# Antibody Fv variants against a Nitrospirota STAS domain-containing protein

The target is a STAS domain-containing protein from Nitrospirota.

Target sequence: MNNFSILSKTINGIVIFLPKGYVNDLGAENLEHACEEFLSKEMKKVVINFSEIQYINSIGASIFTGIVQKIAEHNGMLCFTNMKKVHSDVFEMLGITRHVKVFKEEKDAVNFLKESN

Starting Fv, numbered sequentially along each chain: VH: EVQLVESGGGLVQPGGSLRLSCAASGFTFSSFAMNWVRQAPGKGLEWVGEIGNKNVDYTTHYAESVKGRFTISRDDSKNSLYLQMNSLKTEDTAVYYCARLPFFESLLKKPSDREMPWGQGTTVTVSS VL: DIVMTQTPLSLSVTPGQPASISCKSSQSNELVAFNLKVNWVLQKPGQSPQRLIYETSNRDSGVPDRFSGSGSGTDFTLKISRVEAEDVGVYYCMQLFQLPTFGQGTKLEIK

The two are predicted to dock like this:
């Protein structure tokens, strides 16, 4: 069963995505499109919470470079939260974590983004 | 036109300290990570370190050879990059360049954002 | 850290002849090697470095088409189809995928 879903919520102008399940190329592309939708509405502060992600393949992880770039093009900010070590190690190897602030918990990312202008 | 201008080089004794500055103009300095690169006399280029922008909370990374002795900082309101060098060694003798080292260039829409500007360098000599 | 190894370290070339410079990365991880791209930078005598090639094969603006870059995985090449006197200097490969690292440099001279 290859279930993938994205829940989203907004808090004080910050959009928080909670992708769930298997992040392959299709899952990561769906997340990228969801980011584009909120960016088009001028919601430029984005959190991706990894707590419900079970698996990320290499192609899915590589698509995150596109997400980082799209948010940067809109002068937005992106944080990751709740990453398991195996996933954060892959993102570090891909160089993604040099461009994204990572927090252990979602509340810390929200506080960081609230203090940012 | 994009410009990077280093200053603050000079002669210093081993164990001493020196602070380098880099003045940036011609681009939105606050949007980019910034780098220091050095070149010892007659040697190749060596990356010294980087400092990220506001989006990564100004996170720094350093080459192992300088970690714990050098500190990179920036002031976005002054378009300025800094390198504080402490506990200097004779092997730190080099020309120090300020550089913007872009990556993922094909994902950047503006051609000017893909550029890799370097300053002219400032010379640091560590000698007794 | 990813070590970049250039060969040769020195070239002496008759004007009009081709030149080729190899750059090999130390990275054996398949994911990193799959995504690795290199830049080629030229430092002319008495000048600051200037980039010629980004992302392995893209020429920077104003770089003559006699310069070409290629490669993938761990093996990368810069070629100059016809060397000219203005091409003298030291050529560096570099990667920015992880913490930046440079090759040792290849000095090109005219014979």
């Amino acid at each position: 069963m290859n279930n993938f879903s994205i829940l989203s919520k907004t808090i004080n102008g910050i959009v928080i995505f909670l992708p769930k399940g298997y992040v392959n190329d299709l899952g990561a592309e769906n997340l990228e499109h969801a980011c584009e939708e909120f960016l088009s509405k001028e919601m430029k502060k984005v959190v991706i919470n990894f707590s419900e992600i079970q698996y990320i393949n290499s192609i899915g992880a590589s698509i995150f470079t596109g997400i980082v770039q799209k948010i940067a093009e809109h002068n937005g900010m992106l944080c990751f939260t709740n990453m398991k070590k195996v996933h954060s190690d892959v993102f570090e190897m891909l160089g993604i974590t040099r461009h994204v602030k990572v927090f252990k918990e979602e509340k810390d990312a929200v506080n960081f983004l609230k203090e940012s202008n | 036109e994009v410009q990077l201008v280093e200053s603050g080089g000079g002669l210093v004794q081993p164990g001493g300290s020196l602070r380098l500055s880099c003045a940036a103009s011609g681009f939105t300095f606050s949007s980019f990570a910034m780098n220091w690169v050095r070149q010892a006399p007659g040697k190749g280029l060596e990356w010294v370190g980087e400092i990220g922008n506001k989006n990564v909370d100004y996170t720094t990374h350093y080459a192992e050879s300088v970690k714990g002795r050098f500190t990179i900082s920036r002031d976005d309101s002054k378009n300025s990059l800094y390198l504080q060098m402490n506990s200097l060694k004779t092997e730190d003798t080099a020309v120090y360049y300020c550089a913007r080292l872009p990556f993922f260039e094909s994902l950047l829409k503006k051609p000017s954002d893909r550029e890799m500007p370097w300053g002219q360098g400032t010379t640091v000599t560590v000698s007794s | 850290d990813i070590v970049m190894t250039q060969t040769p370290l020195s070239l002496s070339v008759t004007p009009g002849q081709p030149a080729s410079i190899s750059c090999k990365s130390s990275q054996s991880n398949e994911l990193v090697a799959f995504n690795l791209k290199v830049n080629w930078v030229l430092q002319k005598p008495g000048q600051s470095p200037q980039r010629l090639i980004y992302e392995t094969s893209n020429r920077d603006s104003g770089v003559p088409d006699r310069f070409s870059g290629s490669g993938s995985g761990t093996d990368f090449t810069l070629k100059i189809s016809r060397v000219e006197a203005e091409d003298v200097g030291v050529y560096y490969c570099m990667q920015l995928f992880q913490l930046p690292t440079f090759g040792q440099g290849t000095k090109l001279e005219i014979k």

All structures and binding outcomes here are computational predictions, and none has been measured.

## 1. Heavy F103W, light L31I and light F97V

With heavy F103W, light L31I and light F97V, the candidate ranks higher than the start and becomes the reference, the design on which further substitutions are made. In CDR-H3, phenylalanine rests on target H99, while the larger tryptophan also covers T65, G95 and I96. In CDR-L1, I31 keeps target S58 and adds V90 and L94. In CDR-L3, V97 replaces a loosely engaged ring, packing against target L94 and making a backbone hydrogen bond to R98. Broader nonpolar packing probably helps, though no single substitution can take the credit.

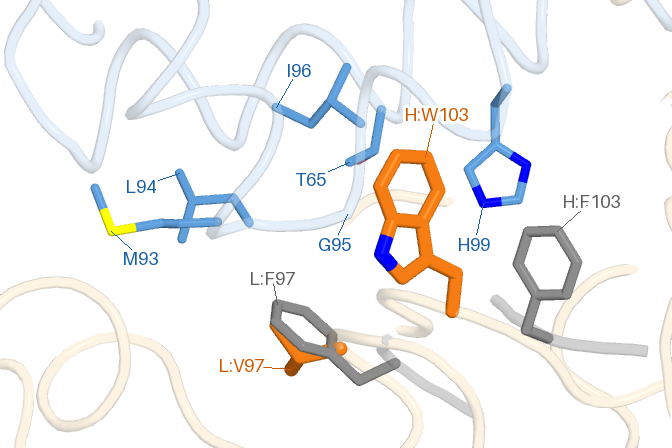
Heavy F103W and light F97V, with old side chains gray, new ones orange, and target residues including T65, L94 and H99 blue. The close-ups each come from a single predicted structure, whose polar contacts are dashed; only those that persist from model to model count as bonds in the text.

## 2. Heavy W103Q and L108Y

Pairing heavy W103Q with L108Y gives a poorer predicted binder. Glutamine gives up the tryptophan's packing and only grazes target R98 and H99. Y108, also in CDR-H3, retains the contact with target Q69 and adds a hydrogen bond to it. The lost ring may outweigh that bond, but the two effects are not separated.

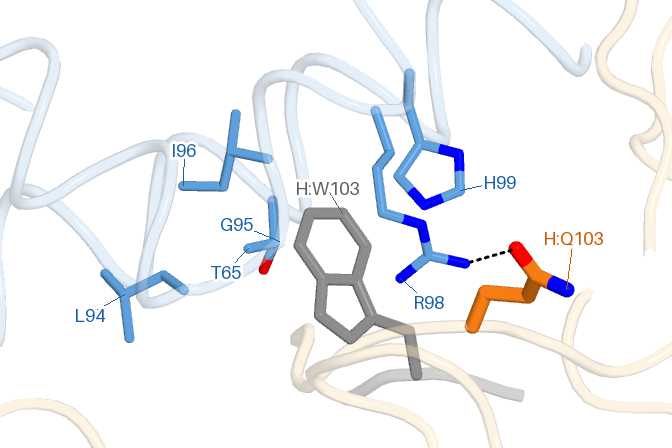
Heavy W103Q beside target T65, I96, R98 and H99.

## 3. Heavy V56Q

The predicted effect of heavy V56Q is strongly negative. This CDR-H2 valine lies against target H99 and V100. Glutamine hydrogen-bonds to H99 but leaves V100, and heavy N55 loses its bond to the H99 backbone. New contacts elsewhere, including a salt bridge from heavy D57 to target K101, do not compensate, suggesting that this spot suits a compact nonpolar group.

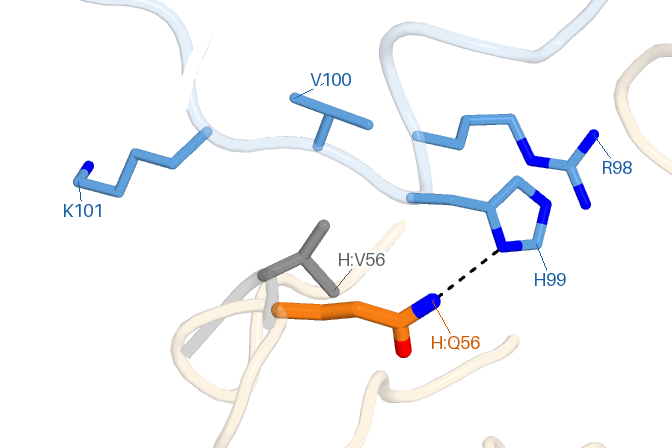
Heavy V56Q with target H99, V100 and K101.

## 4. Heavy N55E

Heavy N55E ranks far lower than the reference. The CDR-H2 asparagine touches target M77 and hydrogen-bonds to the backbone of L78 and H99, whereas glutamate keeps only the M77 contact. Longer, charged and lacking a side-chain hydrogen-bond donor, it is probably a poor partner for this stretch of backbone.

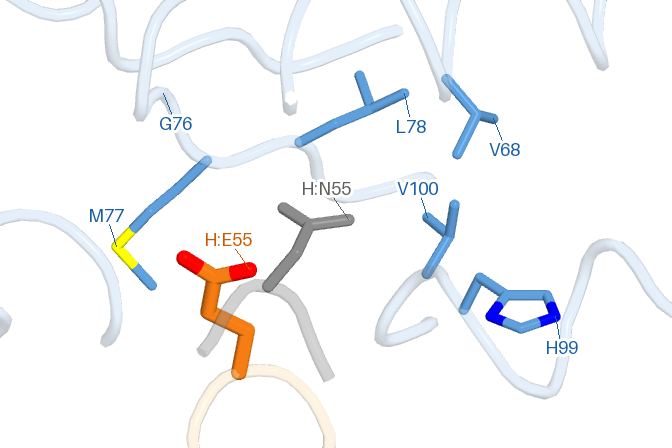
Heavy N55E near target M77, L78 and H99.

## 5. Light V32Y

With light V32Y, the modelled interaction gets weaker. Valine in CDR-L1 sits against target M93, which tyrosine hardly reaches, and neighbouring light I31 loses target L94. The ring seems too bulky to settle where the small branched side chain does.

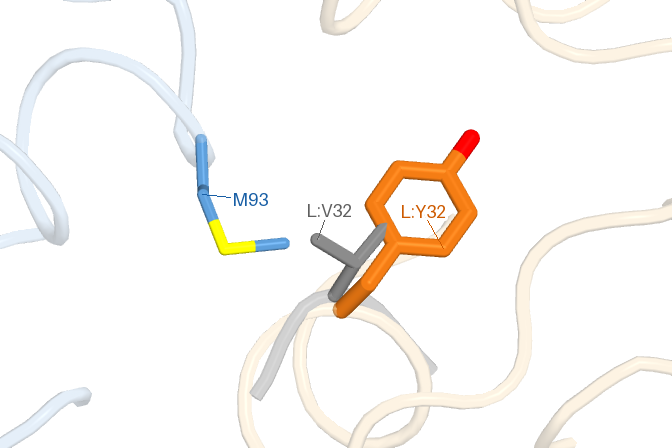
Light V32Y next to target M93.

## 6. Heavy D57G and W103G

The candidate carrying heavy D57G and W103G is a much poorer predicted binder. D57 in CDR-H2 packs against target K101 and F112, and W103 spans T65, G95, I96 and H99. The glycines leave only faint contact with F112 and H99. The pose shifts, and heavy V56 loses target V100. Both missing side chains and added loop flexibility could contribute.

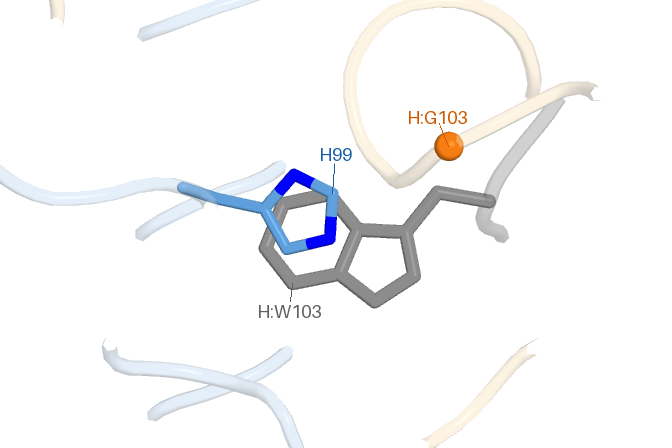
Heavy W103G near target H99, with the old binder laid onto the new pose.

## 7. Heavy W103F and light I31T

Heavy W103F with light I31T ranks lower. Phenylalanine keeps target H99 but trades T65, G95 and I96 for V68 and Q69. Threonine gains a hydrogen bond to target S58 while losing V90. Each substitution reduces nonpolar surface, and either could account for the drop.

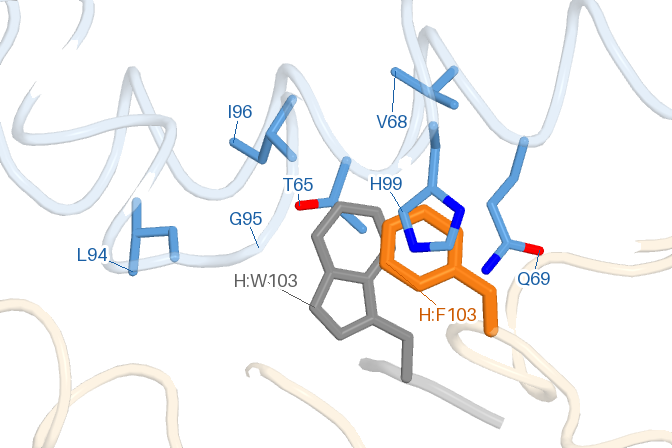
Heavy W103F among target T65, V68, Q69, I96 and H99.

## 8. Light N29V and Q98W

Together, light N29V and Q98W make the modelled interaction much weaker. Position 29 in CDR-L1 only brushes target M93 with either residue. In CDR-L3, W98 preserves glutamine's hydrogen bonds with target M93 and R98, adds one to the E92 backbone and packs against M93. These contacts do not explain the loss.

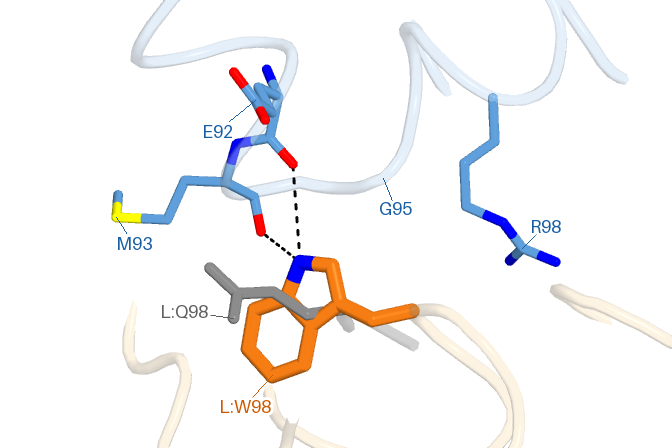
Light Q98W with target E92, M93 and R98.

## 9. Heavy E50Y

Heavy E50Y has a negative predicted effect. The CDR-H2 glutamate forms a salt bridge with target R98. Tyrosine instead lies against that arginine and bonds to its backbone, while heavy N55 switches backbone partners and light I31 loses target L94. Neutral contact apparently does not replace the charge pairing.

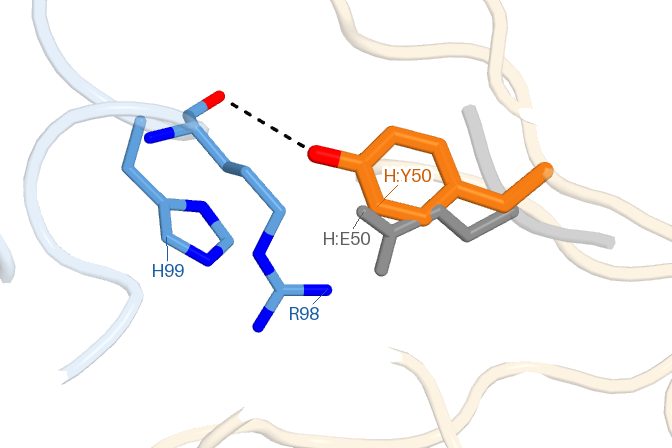
Heavy E50Y beside target R98 and H99.

## 10. Heavy W103K

On its own, heavy W103K ranks far lower. The packing across target T65, G95, I96 and H99 disappears, and lysine brings a positive charge close to target R98. Repulsion probably compounds the loss of the ring.

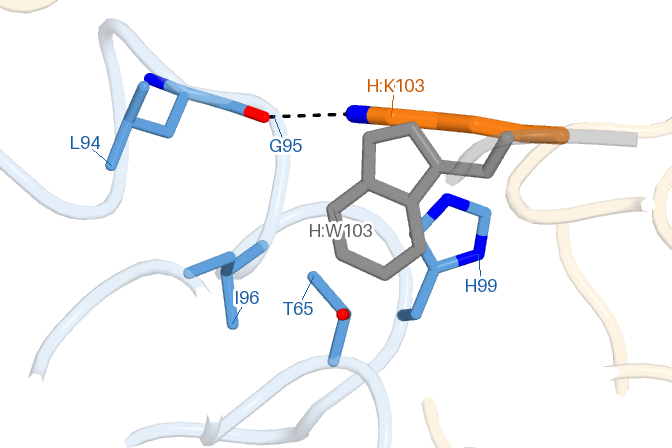
Heavy W103K with target T65, G95, I96 and H99.

## 11. Light V97H

Light V97H yields a much poorer predicted binder. The backbone hydrogen bond to target R98 survives, but packing against L94 does not. Light V32 also loses target M93, and light N35 loses L94, so the larger, polar ring may unsettle the adjacent CDR-L1.

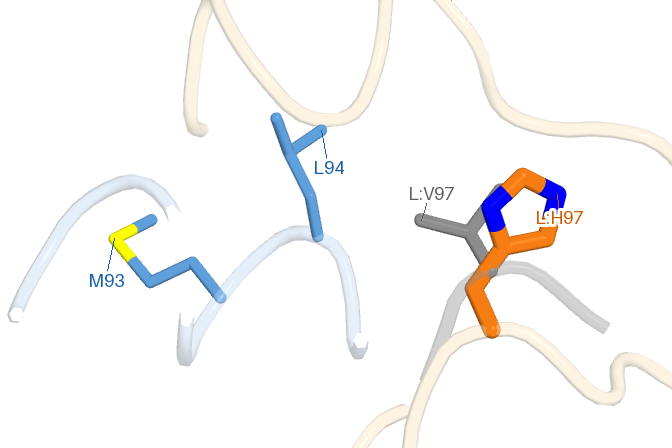
Light V97H near target M93 and L94.

## 12. Light N29R, F34W and V97D

The combined predicted effect of light N29R, F34W and V97D is negative. In CDR-L1, R29 loses a marginal contact with target M93, and position 34 moves from target I59 to L94. D97 gives up valine's L94 packing and its backbone bond to R98. A carboxylate plausibly suits this nonpolar patch poorly, though its share of the outcome is unknown.

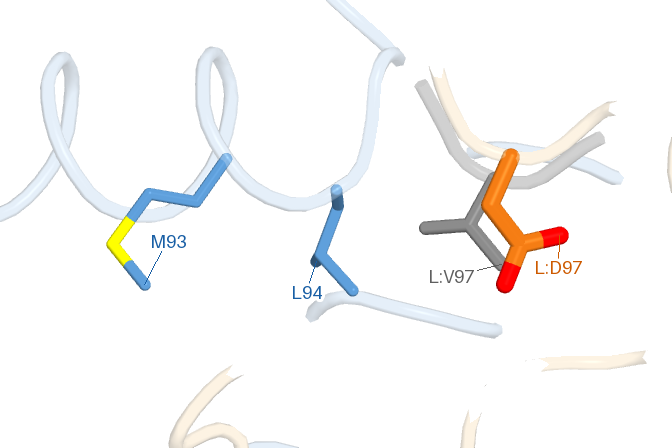
Light V97D beside target M93 and L94.

## 13. Heavy S31T and light F34I

With heavy S31T and light F34I, the ranking is essentially unchanged, and candidate 1 remains the reference. Heavy position 31, in CDR-H1, exchanges a glancing contact with target A72 for one with N75. Light I34 loses phenylalanine's contact with target I59, which hints that this contact is dispensable.

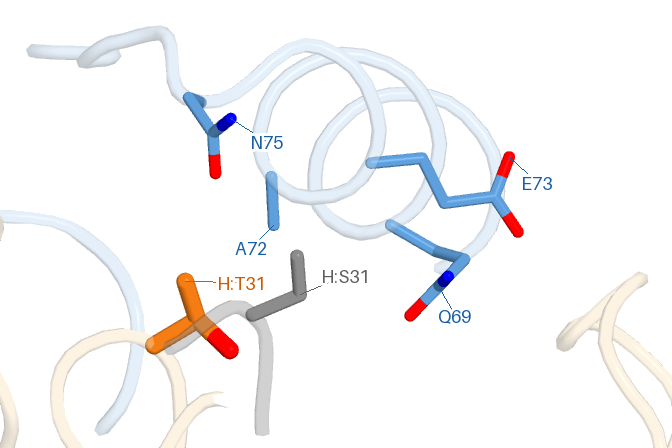
Heavy S31T near target A72, E73 and N75.

## 14. Heavy W103L

The modelled interaction weakens with heavy W103L. Leucine merely skims target Q69 and H99, where tryptophan covers T65, G95, I96 and H99. Hydrophobicity alone appears insufficient without the reach of a broad, flat ring.

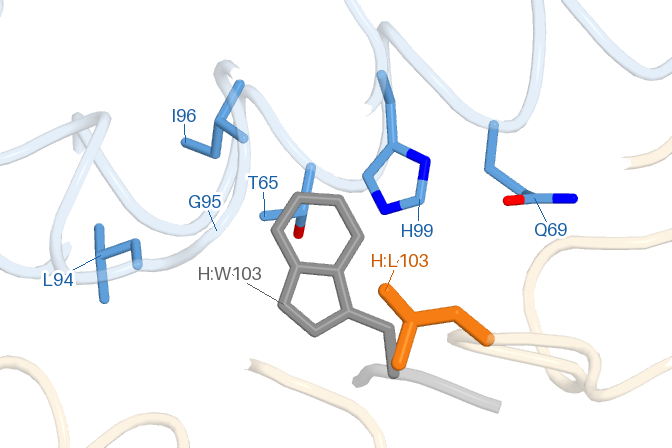
Heavy W103L among target T65, Q69, I96 and H99.

## 15. Heavy G52M

Heavy G52M is a better predicted binder and becomes the reference. Glycine at this CDR-H2 position has no lasting target contact, while methionine reaches R98 and H99, probably filling unused space. Nearby, heavy V56 gains target K101, and heavy D57 forms a salt bridge with that lysine while leaving F112. Heavy N55 now bonds to the backbone of target G76 in place of L78 and H99, so its particular partners seem exchangeable.

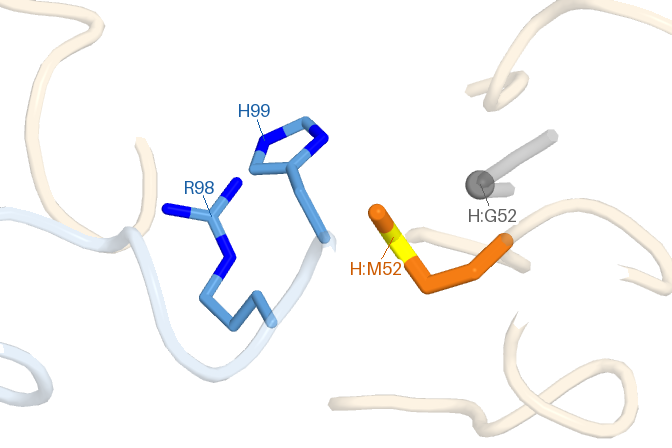
Heavy G52M with target R98 and H99.

## 16. Heavy S31R and light I31L

Adding heavy S31R and light I31L to candidate 15 has a positive predicted effect, and both are kept. The long arginine packs against target N75, which serine scarcely meets. Leucine, the starting residue at light 31, holds target S58 and V90 and adds L94, which isoleucine misses in candidate 15. Light N35 loses its packing against target S62. Either substitution could supply the gain.

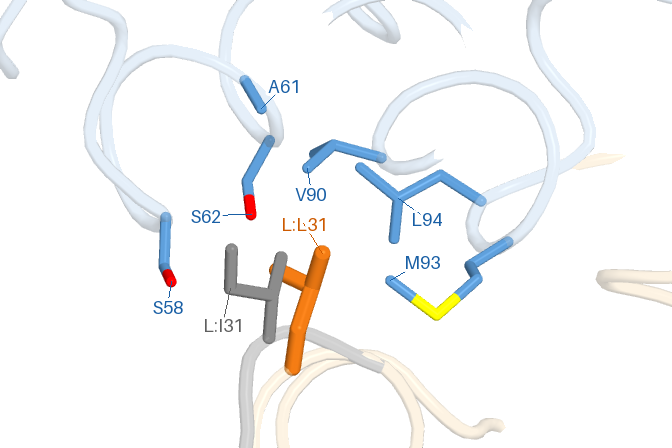
Light I31L among target S58, S62, V90 and L94.

## The resulting design

Candidate 16 is the best overall and ranks far higher than the start, with a confidently predicted interface. Its net substitutions are heavy S31R, G52M and F103W, and light F97V.

Final sequences: VH: EVQLVESGGGLVQPGGSLRLSCAASGFTFSRFAMNWVRQAPGKGLEWVGEIMNKNVDYTTHYAESVKGRFTISRDDSKNSLYLQMNSLKTEDTAVYYCARLPWFESLLKKPSDREMPWGQGTTVTVSS VL: DIVMTQTPLSLSVTPGQPASISCKSSQSNELVAFNLKVNWVLQKPGQSPQRLIYETSNRDSGVPDRFSGSGSGTDFTLKISRVEAEDVGVYYCMQLVQLPTFGQGTKLEIK

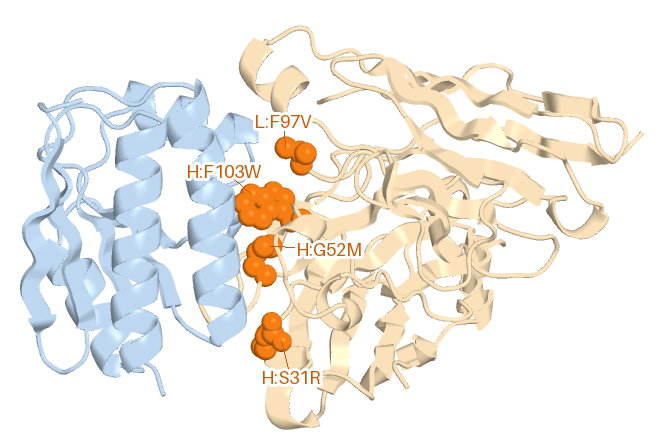
The whole final complex, with the target pale blue, the binder pale orange and side chains that differ from the start as orange spheres.

## What the predictions favor

The predictions favor close packing around the target stretch from M93 to K101. At heavy 103 they prefer tryptophan, whose broad ring spans target T65, G95, I96 and H99. Leucine and lysine each rank lower there, as do combinations containing glutamine, glycine or phenylalanine.

In heavy CDR-H2, they favor glutamate at 50 to pair with target R98, methionine at 52 to lie over R98 and H99, asparagine at 55 to bond to the target backbone, and compact valine at 56.

On the light chain, small branched nonpolar residues at 32 and 97 suit target M93 and L94. Support for heavy R31 and D57 and for light L31 and Q98 is less direct, because these change only in combinations.

The changes to avoid are positive charge at heavy 103, loss of the acid at heavy 50, glutamate at heavy 55, and bulkier or polar replacements for these valines. An added hydrogen bond is not enough reason to keep a substitution, especially when it costs existing packing or a salt bridge.